# Fitting an antibody to a helical surface of a Zn-ribbon-containing protein

A methionine, set where a helix gave way to a short loop, marked the site on this Zn-ribbon-containing protein from Cytophagales. Leucines, isoleucines and prolines shared the surface with it, as did charged side chains, most of them basic. The binder was an antibody Fv.

Target: MSSSSYNNRRRNRTENTYTVGEALQDLLKTYHIKARFDEASLVASWERLMGAPIAKRTKKIYVRNKVLFVELSSAPLKHELNNSKSKVLEIISREYGSGLLDEVVFM

Starting Fv: VH: QVELVQSGAEVKKPGESLKISCKGSGYTPFPYAIGWVRQAPGKGLEWMGEIFLADGKAEYSPSFQGQVTISADKSISTAYLQWSSLKASDTAMYYCARKDITKEVFDYWGQGTLVTVSS VL: DIALTQPASVSGSPGQSITISCTGTSSDVGLLDDISWYQQHPGKAPKLMIYEVSKRPSGVSNRFSGSKSGNTASLTISGLQAEDEADYYCSSFISSLSITVFGGGTKLTVL

Here is the predicted structure of the unmutated complex.
């Protein structure tokens, strides 16, 4: 009659073994967290990137699905910025790279 | 190429009105403002104010608020500095300068407009 | 009061390095976060030399450098040349007030 004190004094389990699939999921989570950090950083740096005149007329700003949404209080500014989207994206990309955003919308 | 061309020198008397111009070329309104900078004879540079071209709204130095009007006509790429009643102390060189609002710097300057106000 | 203070004049000999200071009032440390420097030859419009404290626009010699420490920004010109003789202005944008301030200017003489 054998008795084993397995696991009563040792909590050694193999439950922490990584598979290749689990390693890939950890890498993808890291890149997702970095993208969310960069989106938050972009929103926080809006005035520094775009200047005081634009920041003063910005009511709301957020990123969703790699699109930057900017609500403006000035119709002339909205019109001009919607005709200048590529320059806006260029200014942002100098700091955050071209992969952060696909589009910007002024509303 | 980027160029700012100002209107010619002016000789005026106290109490007269004046509107001077700054015509820009080679750039789009965003992200630029046009600033006006005064330099009295033998003196330093003074920022008077600026107009953000994308929305047509001006900002003024507290020292010049209510004393001048800054405006722009975007259709002809021209900014203006205007006095309703000149004083002898308005005698100075007046520069327009293009400001990149994302860097907060005056990267291109006009040649200057000399305004002389004397009796 | 928001002001940028510069010495009235500085001088140096060809080949030397010189430094022009720009000291802000102690009431607004952010005054020096966005310093630019302009060169003005007699009878000419100013020219941008340095922006964002230490950045050079395209076409400006690397003999011109900018730095800041504490409440003082500095423009340094190395290998001084006769054509560097001019007036130099520091400038700052104060975002909370939406105003720009110029320093009083410094006359650089090359001996």
């Amino acid at each position: 009659m054998s008795s084993s004190s397995y696991n009563n004094r040792r909590r050694n389990r193999t439950e922490n073994t990584y598979t290749v699939g689990e390693a890939l999921q950890d890498l993808l989570k890291t890149y997702h967290i970095k993208a969310r950090f960069d989106e938050a950083s972009l929103v926080a740096s809006w005035e520094r990137l775009m200047g005081a005149p634009i920041a003063k007329r910005t009511k709301k700003i957020y990123v969703r699905n790699k699109v930057l949404f900017v609500e403006l209080s000035s119709a002339p500014l909205k019109h001009e910025l919607n005709n200048s989207k590529s320059k806006v994206l260029e200014i942002i990309s100098r700091e955050y790279g071209s992969g952060l955003l696909d589009e910007v919308v002024f509303m | 190429q980027v160029e700012l061309v100002q209107s010619g020198a002016e000789v005026k008397k106290p109490g007269e009105s004046l509107k001077i111009s700054c015509k820009g070329s080679g750039y789009t309104p965003f992200p630029y403002a046009i600033g006006w900078v005064r330099q009295a004879p033998g003196k330093g540079l003074e920022w008077m104010g600026e107009i953000f071209l994308a929305d047509g709204k001006a900002e003024y130095s507290p020292s010049f608020q209510g004393q001048v009007t800054i405006s722009a006509d975007k259709s002809i790429s021209t900014a203006y500095l205007q006095w309703s009643s000149l004083k002898a102390s308005d005698t100075a060189m007046y520069y327009c300068a293009r400001k990149d609002i994302t860097k907060e710097v005056f990267d291109y300057w006009g040649q200057g407009t000399l305004v002389t106000v004397s009796s | 009061d928001i002001a940028l203070t510069q010495p009235a004049s500085v001088s140096g000999s060809p080949g030397q390095s010189i430094t022009i200071s720009c000291t802000g009032t102690s009431s607004d440390v952010g005054l020096l976060d966005d310093i630019s420097w302009y060169q003005q030859h007699p009878g000419k419009a100013p020219k941008l030399m340095i922006y964002e404290v230490s950045k050079r626009p395209s076409g400006v010699s690397n003999r011109f450098s900018g730095s800041k420490s504490g409440n003082t920004a500095s423009l340094t010109i190395s290998g001084l040349q006769a054509e560097d003789e001019a007036d130099y202005y520091c400038s700052s944008f104060i975002s909370s007030l939406s105003i720009t301030v110029f320093g009083g200017g410094t006359k650089l003489t090359v001996l």

All structures and outcomes here were computed rather than measured, so every effect on binding should be read as a prediction. Antibody residues are labelled VH or VL, and those without a chain label belong to the target. Numbering is sequential along each chain and follows no antibody scheme. Each design was built on, and compared with, the best so far, called the reference.

## The CDR-H1 and CDR-H2 surface

VH P31L replaced a CDR-H1 proline that only grazed K87. The design was about level with the reference by the score and was not kept. Leucine brushed K87 and I91, and contacts gained by CDR-H2 may have offset the hydrogen bonds to K87 that CDR-H1 lost.

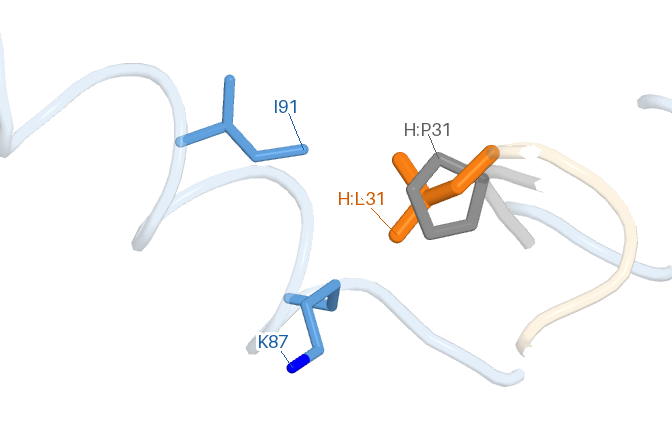
VH P31L is shown near K87 and I91, with the old side chain gray, the new one orange and target residues blue. In every panel, a dashed line is a polar contact in that particular model; the discussion ignores those that don't recur across predictions.

VH F30Y added a hydroxyl to a ring that lay against M50, I54, L81, S84, K87, V88 and I91. The modelled interface deteriorated. The variant could not be placed reliably, but a polar group was probably costly to bury among such largely nonpolar neighbours.

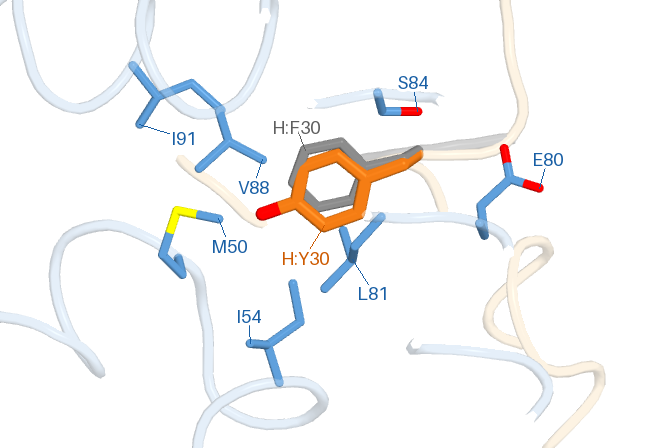
VH F30Y is overlaid on the reference pose among M50, I54, E80, L81, S84, V88 and I91.

In CDR-H2, VH F52N exchanged a ring resting on P53, I54 and L77 for a small amide. This mutation was expected to reduce affinity. No dependable pose emerged, though asparagine presumably could not cover that hydrophobic patch.

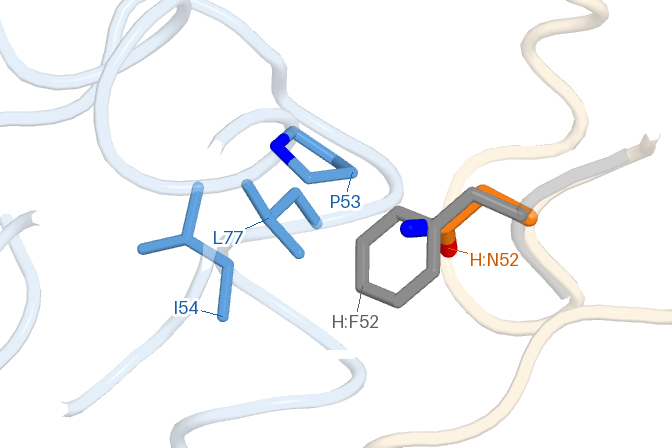
VH F52N is overlaid on the reference pose beside P53, I54 and L77.

VH T28Y put a large aromatic group in place of a CDR-H1 threonine hydrogen-bonded to K87. The design was inferior by the score. Its geometry was uncertain, leaving both crowding and loss of that bond as possible causes.

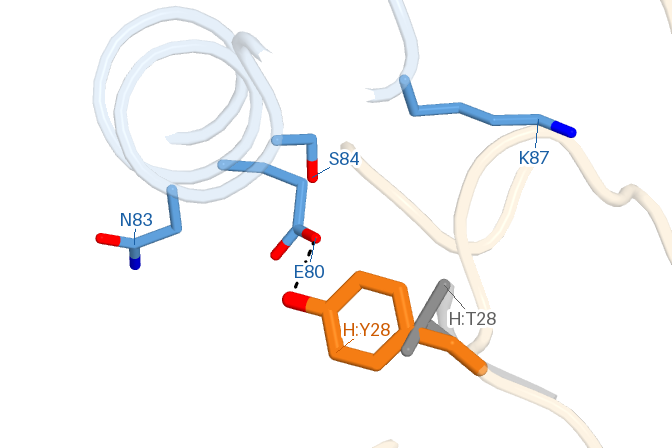
VH T28Y is shown with E80, N83, S84 and K87.

VH E59D shortened a CDR-H2 side chain that formed a salt bridge with K56. The modelled interaction stayed about as strong, and the reference stood. Aspartate made no lasting target contact, which suggested that the bridge contributed little overall.

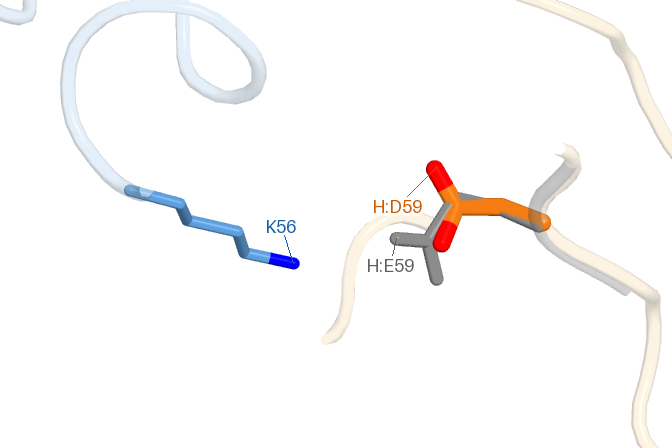
VH E59D is shown with K56.

VH P31A and VH K57F came together, changing the proline near K87 and a CDR-H2 lysine that lay against target R57 despite their like charges. The modelled interaction got weaker. With no trustworthy pose, and neither mutation tried alone, the loss could not be assigned to either.

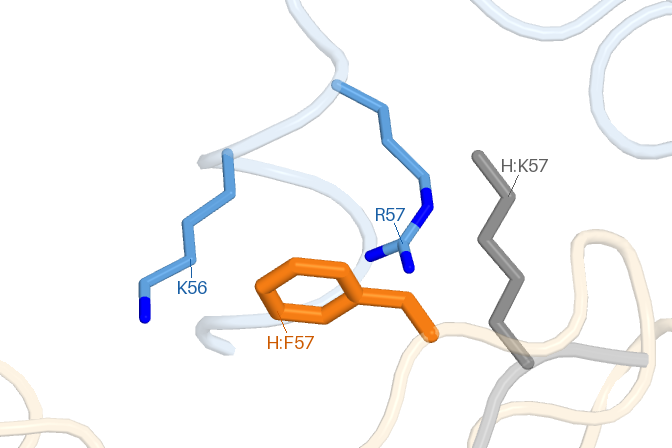
VH K57F is shown with target K56 and R57.

VH A54V enlarged a CDR-H2 alanine that touched E80. The modelled interface improved, and this design became the reference. Valine reached L77 as well as E80, and VH D55 settled against P76. The added nonpolar contact probably outweighed the loss of a salt bridge between framework VH K74 and E80.

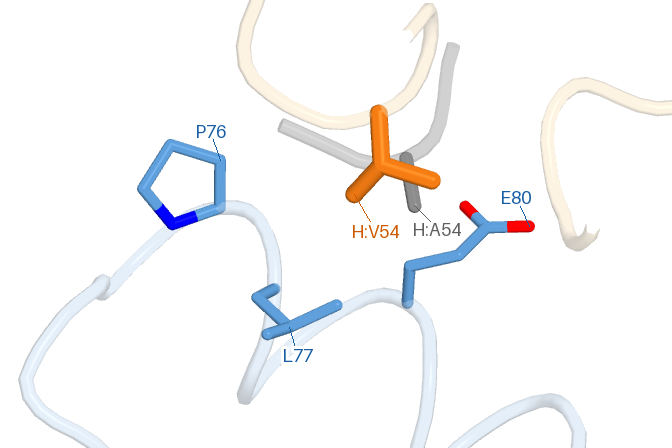
VH A54V is shown with P76, L77 and E80.

## CDR-L1 and the CDR-H3 side of the site

VL I35L moved the branch point of a CDR-L1 side chain that had no regular contact with the target. Predicted affinity was essentially unchanged, and the mutation was dropped. Leucine likewise found no partner on the target.

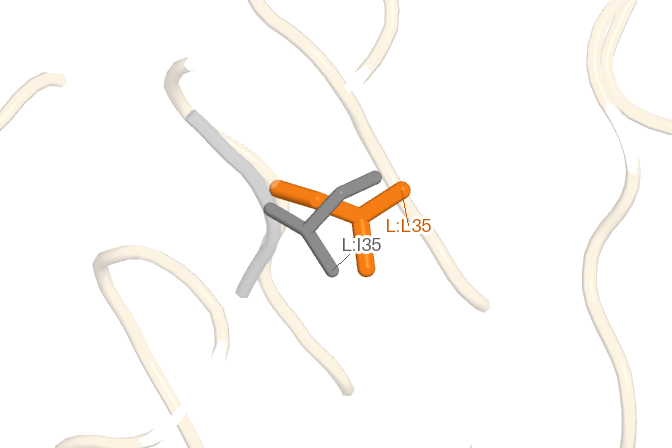
VL I35L is shown with no target residue close enough to draw.

The next design paired VH A33S, at a CDR-H1 position without steady contact, with VH T102R, where a CDR-H3 threonine touched M50. It was far superior by the score, and both mutations were carried forward. Arginine lay along M50 and I91 and hydrogen-bonded to the backbone of L49, whereas serine merely brushed P53. CDR-H2 also gained contacts, while VH F30 lost those with M50 and K87. Arginine's long aliphatic stem and hydrogen-donating tip plausibly suited this helix end, but the design did not separate the two mutations.

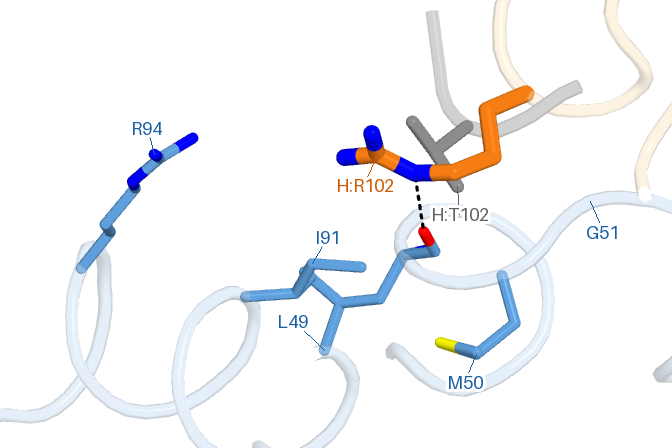
VH T102R is shown with L49, M50, G51, I91 and R94.

VH R102Q then replaced that arginine at L49, M50 and I91, alongside VH A58T at a noncontacting CDR-H2 position. The pair was expected to reduce affinity. Glutamine kept the backbone hydrogen bond and the M50 contact but missed I91. Its shorter reach may have mattered, although an effect of VH A58T could not be excluded.

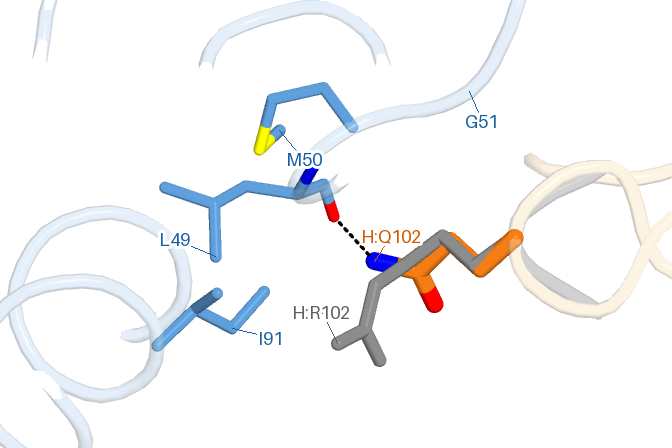
VH R102Q is shown with L49, M50, G51 and I91.

VH R102V changed the same arginine on its own. The modelled interface deteriorated. Valine touched only M50, losing both I91 and the bond to L49. Arginine therefore had value of its own here, probably because it could span all of these partners.

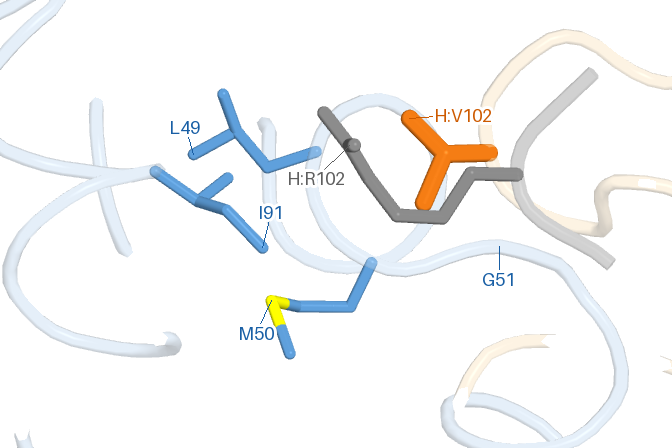
VH R102V is shown with L49, M50, G51 and I91.

## Around target A52 and I54

VH F30K introduced a charge where, in the current reference, the ring contacted I54, E80 and L81. The modelled interaction got much weaker. No reliable pose was found, but the cost of stripping water from lysine likely exceeded any attraction to E80.

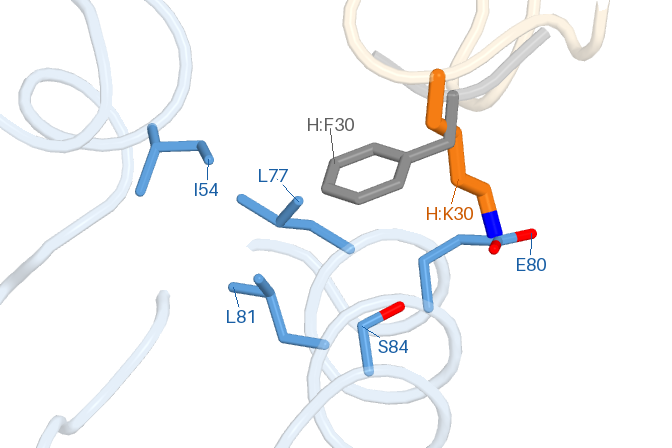
VH F30K is overlaid on the reference pose among I54, L77, E80, L81 and S84.

VH E104N removed the charge from a CDR-H3 residue that hydrogen-bonded to the backbone of A52. This design was superior by the score and became the reference. Asparagine made no persistent target contact, so the contacts did not explain the gain.

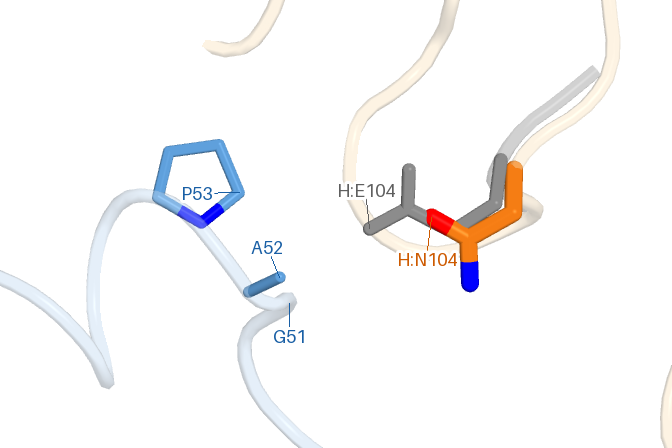
VH E104N is shown with G51, A52 and P53.

VH F30N substituted a neutral amide for the ring beside I54, E80 and L81. It was expected to reduce affinity sharply. The pose was again unresolved, but together with tyrosine and lysine, asparagine pointed to a need for a large, wholly nonpolar side chain.

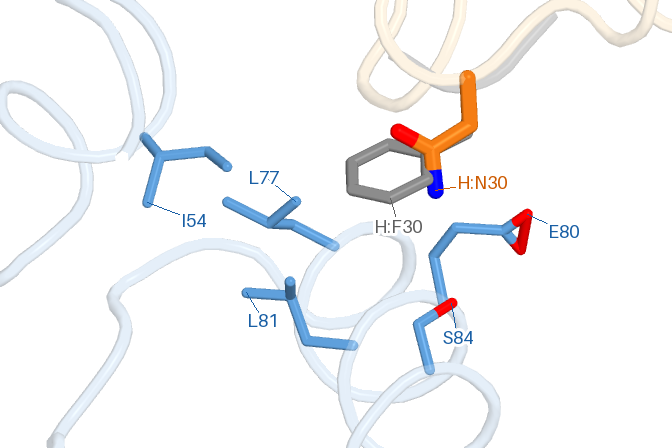
VH F30N is overlaid on the reference pose among I54, L77, E80, L81 and S84.

## CDR-H2 and CDR-L3 at the basic edge

VH L53M altered a leucine without steady target contact, while VH K57G removed the lysine side chain that by now only grazed target R57. The modelled interface improved, and both mutations entered the reference. Methionine found no target partner, and glycine remained in slight contact with R57. VH F30 shifted from E80 and L81 to M50, K87 and I91. Less charge repulsion or a resettled loop could have been responsible, but neither mutation was isolated.

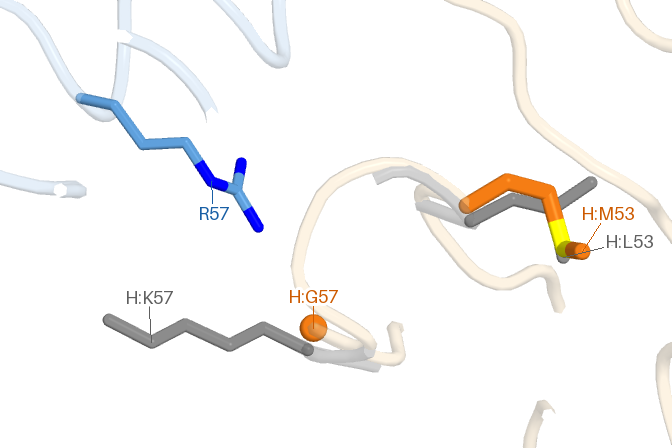
VH K57G and VH L53M are shown with target R57.

VH F52S removed the ring that now met P53, R57 and L77, and VL S98I enlarged a CDR-L3 serine lightly touching K56. By the score, this design was far inferior. It had no dependable pose. Loss of the ring would fit the earlier result for VH F52N, though the isoleucine may have contributed.

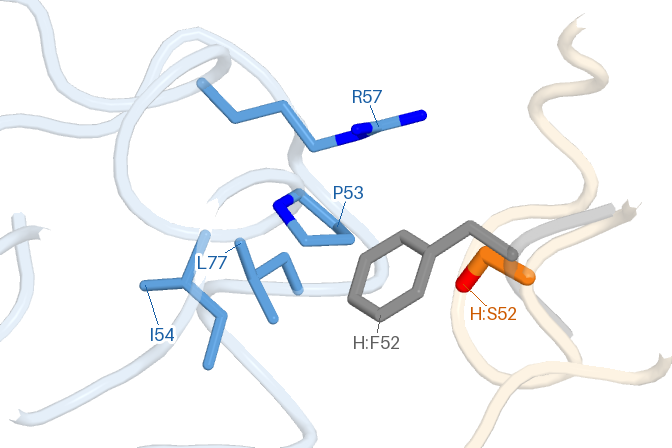
VH F52S is overlaid on the reference pose beside P53, I54, R57 and L77.

VL S98D placed an acid at the same serine near K56, accompanied by VH A58T at its noncontacting position. The modelled interaction held about steady, and the reference was retained. Aspartate formed a salt bridge with K56, while threonine made no lasting contact. As with VH E59D, pairing with this lysine seemed to matter little, perhaps because water competed for the charges.

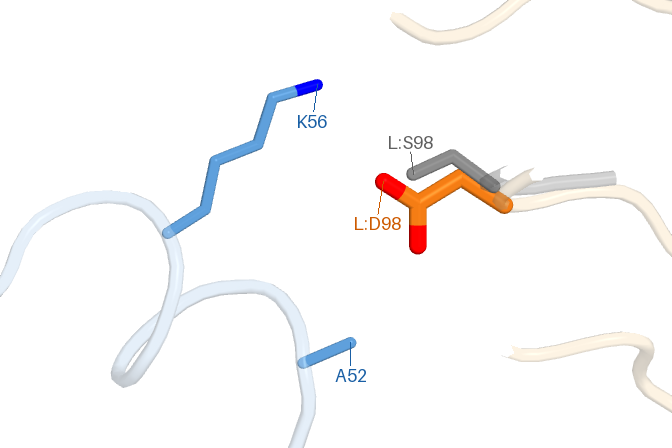
VL S98D is shown with A52 and K56.

## The interface as a whole

The best design carried VH A33S, L53M, A54V, K57G, T102R and E104N, with VL unchanged. It was far superior to the start by the score, and its interface was predicted with confidence.

Final Fv: VH: QVELVQSGAEVKKPGESLKISCKGSGYTPFPYSIGWVRQAPGKGLEWMGEIFMVDGGAEYSPSFQGQVTISADKSISTAYLQWSSLKASDTAMYYCARKDIRKNVFDYWGQGTLVTVSS VL: DIALTQPASVSGSPGQSITISCTGTSSDVGLLDDISWYQQHPGKAPKLMIYEVSKRPSGVSNRFSGSKSGNTASLTISGLQAEDEADYYCSSFISSLSITVFGGGTKLTVL

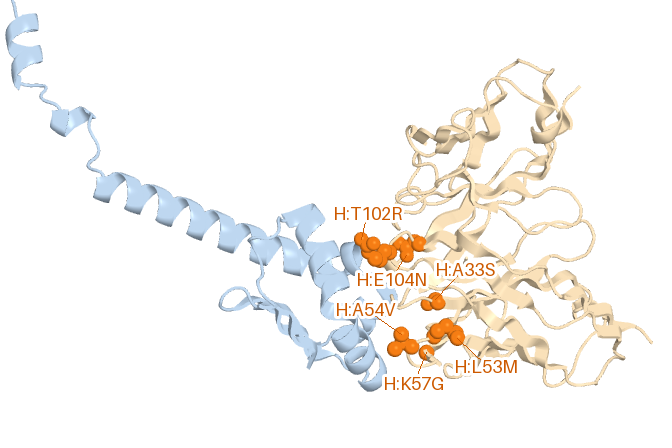
The final complex is shown with the target pale blue, the binder pale orange and side chains that differ from the start as orange spheres.

The predictions favored an interface carried mainly by VH, with phenylalanine at VH 30 against M50, I54, K87 and I91, and another at VH 52 against P53, R57 and L77. They preferred valine to alanine at VH 54, beside P76, L77 and E80. At VH 102 they favored arginine, long enough to cover M50 and I91 while bonding to the L49 backbone. Asparagine at VH 104 was also preferred, as was the combination of methionine at VH 53 and glycine at VH 57, for less evident reasons.

Around this core, VH P31, VH I101 and VL F93 supplied nonpolar contacts, and salt bridges joined VH D55 to R57, VH E59 to K56 and VH K74 to E80. The predictions gave little reward for charge pairing with K56. They argued against polar or charged groups at VH 30, small polar residues at VH 52, shorter side chains at VH 102 and tyrosine at VH 28.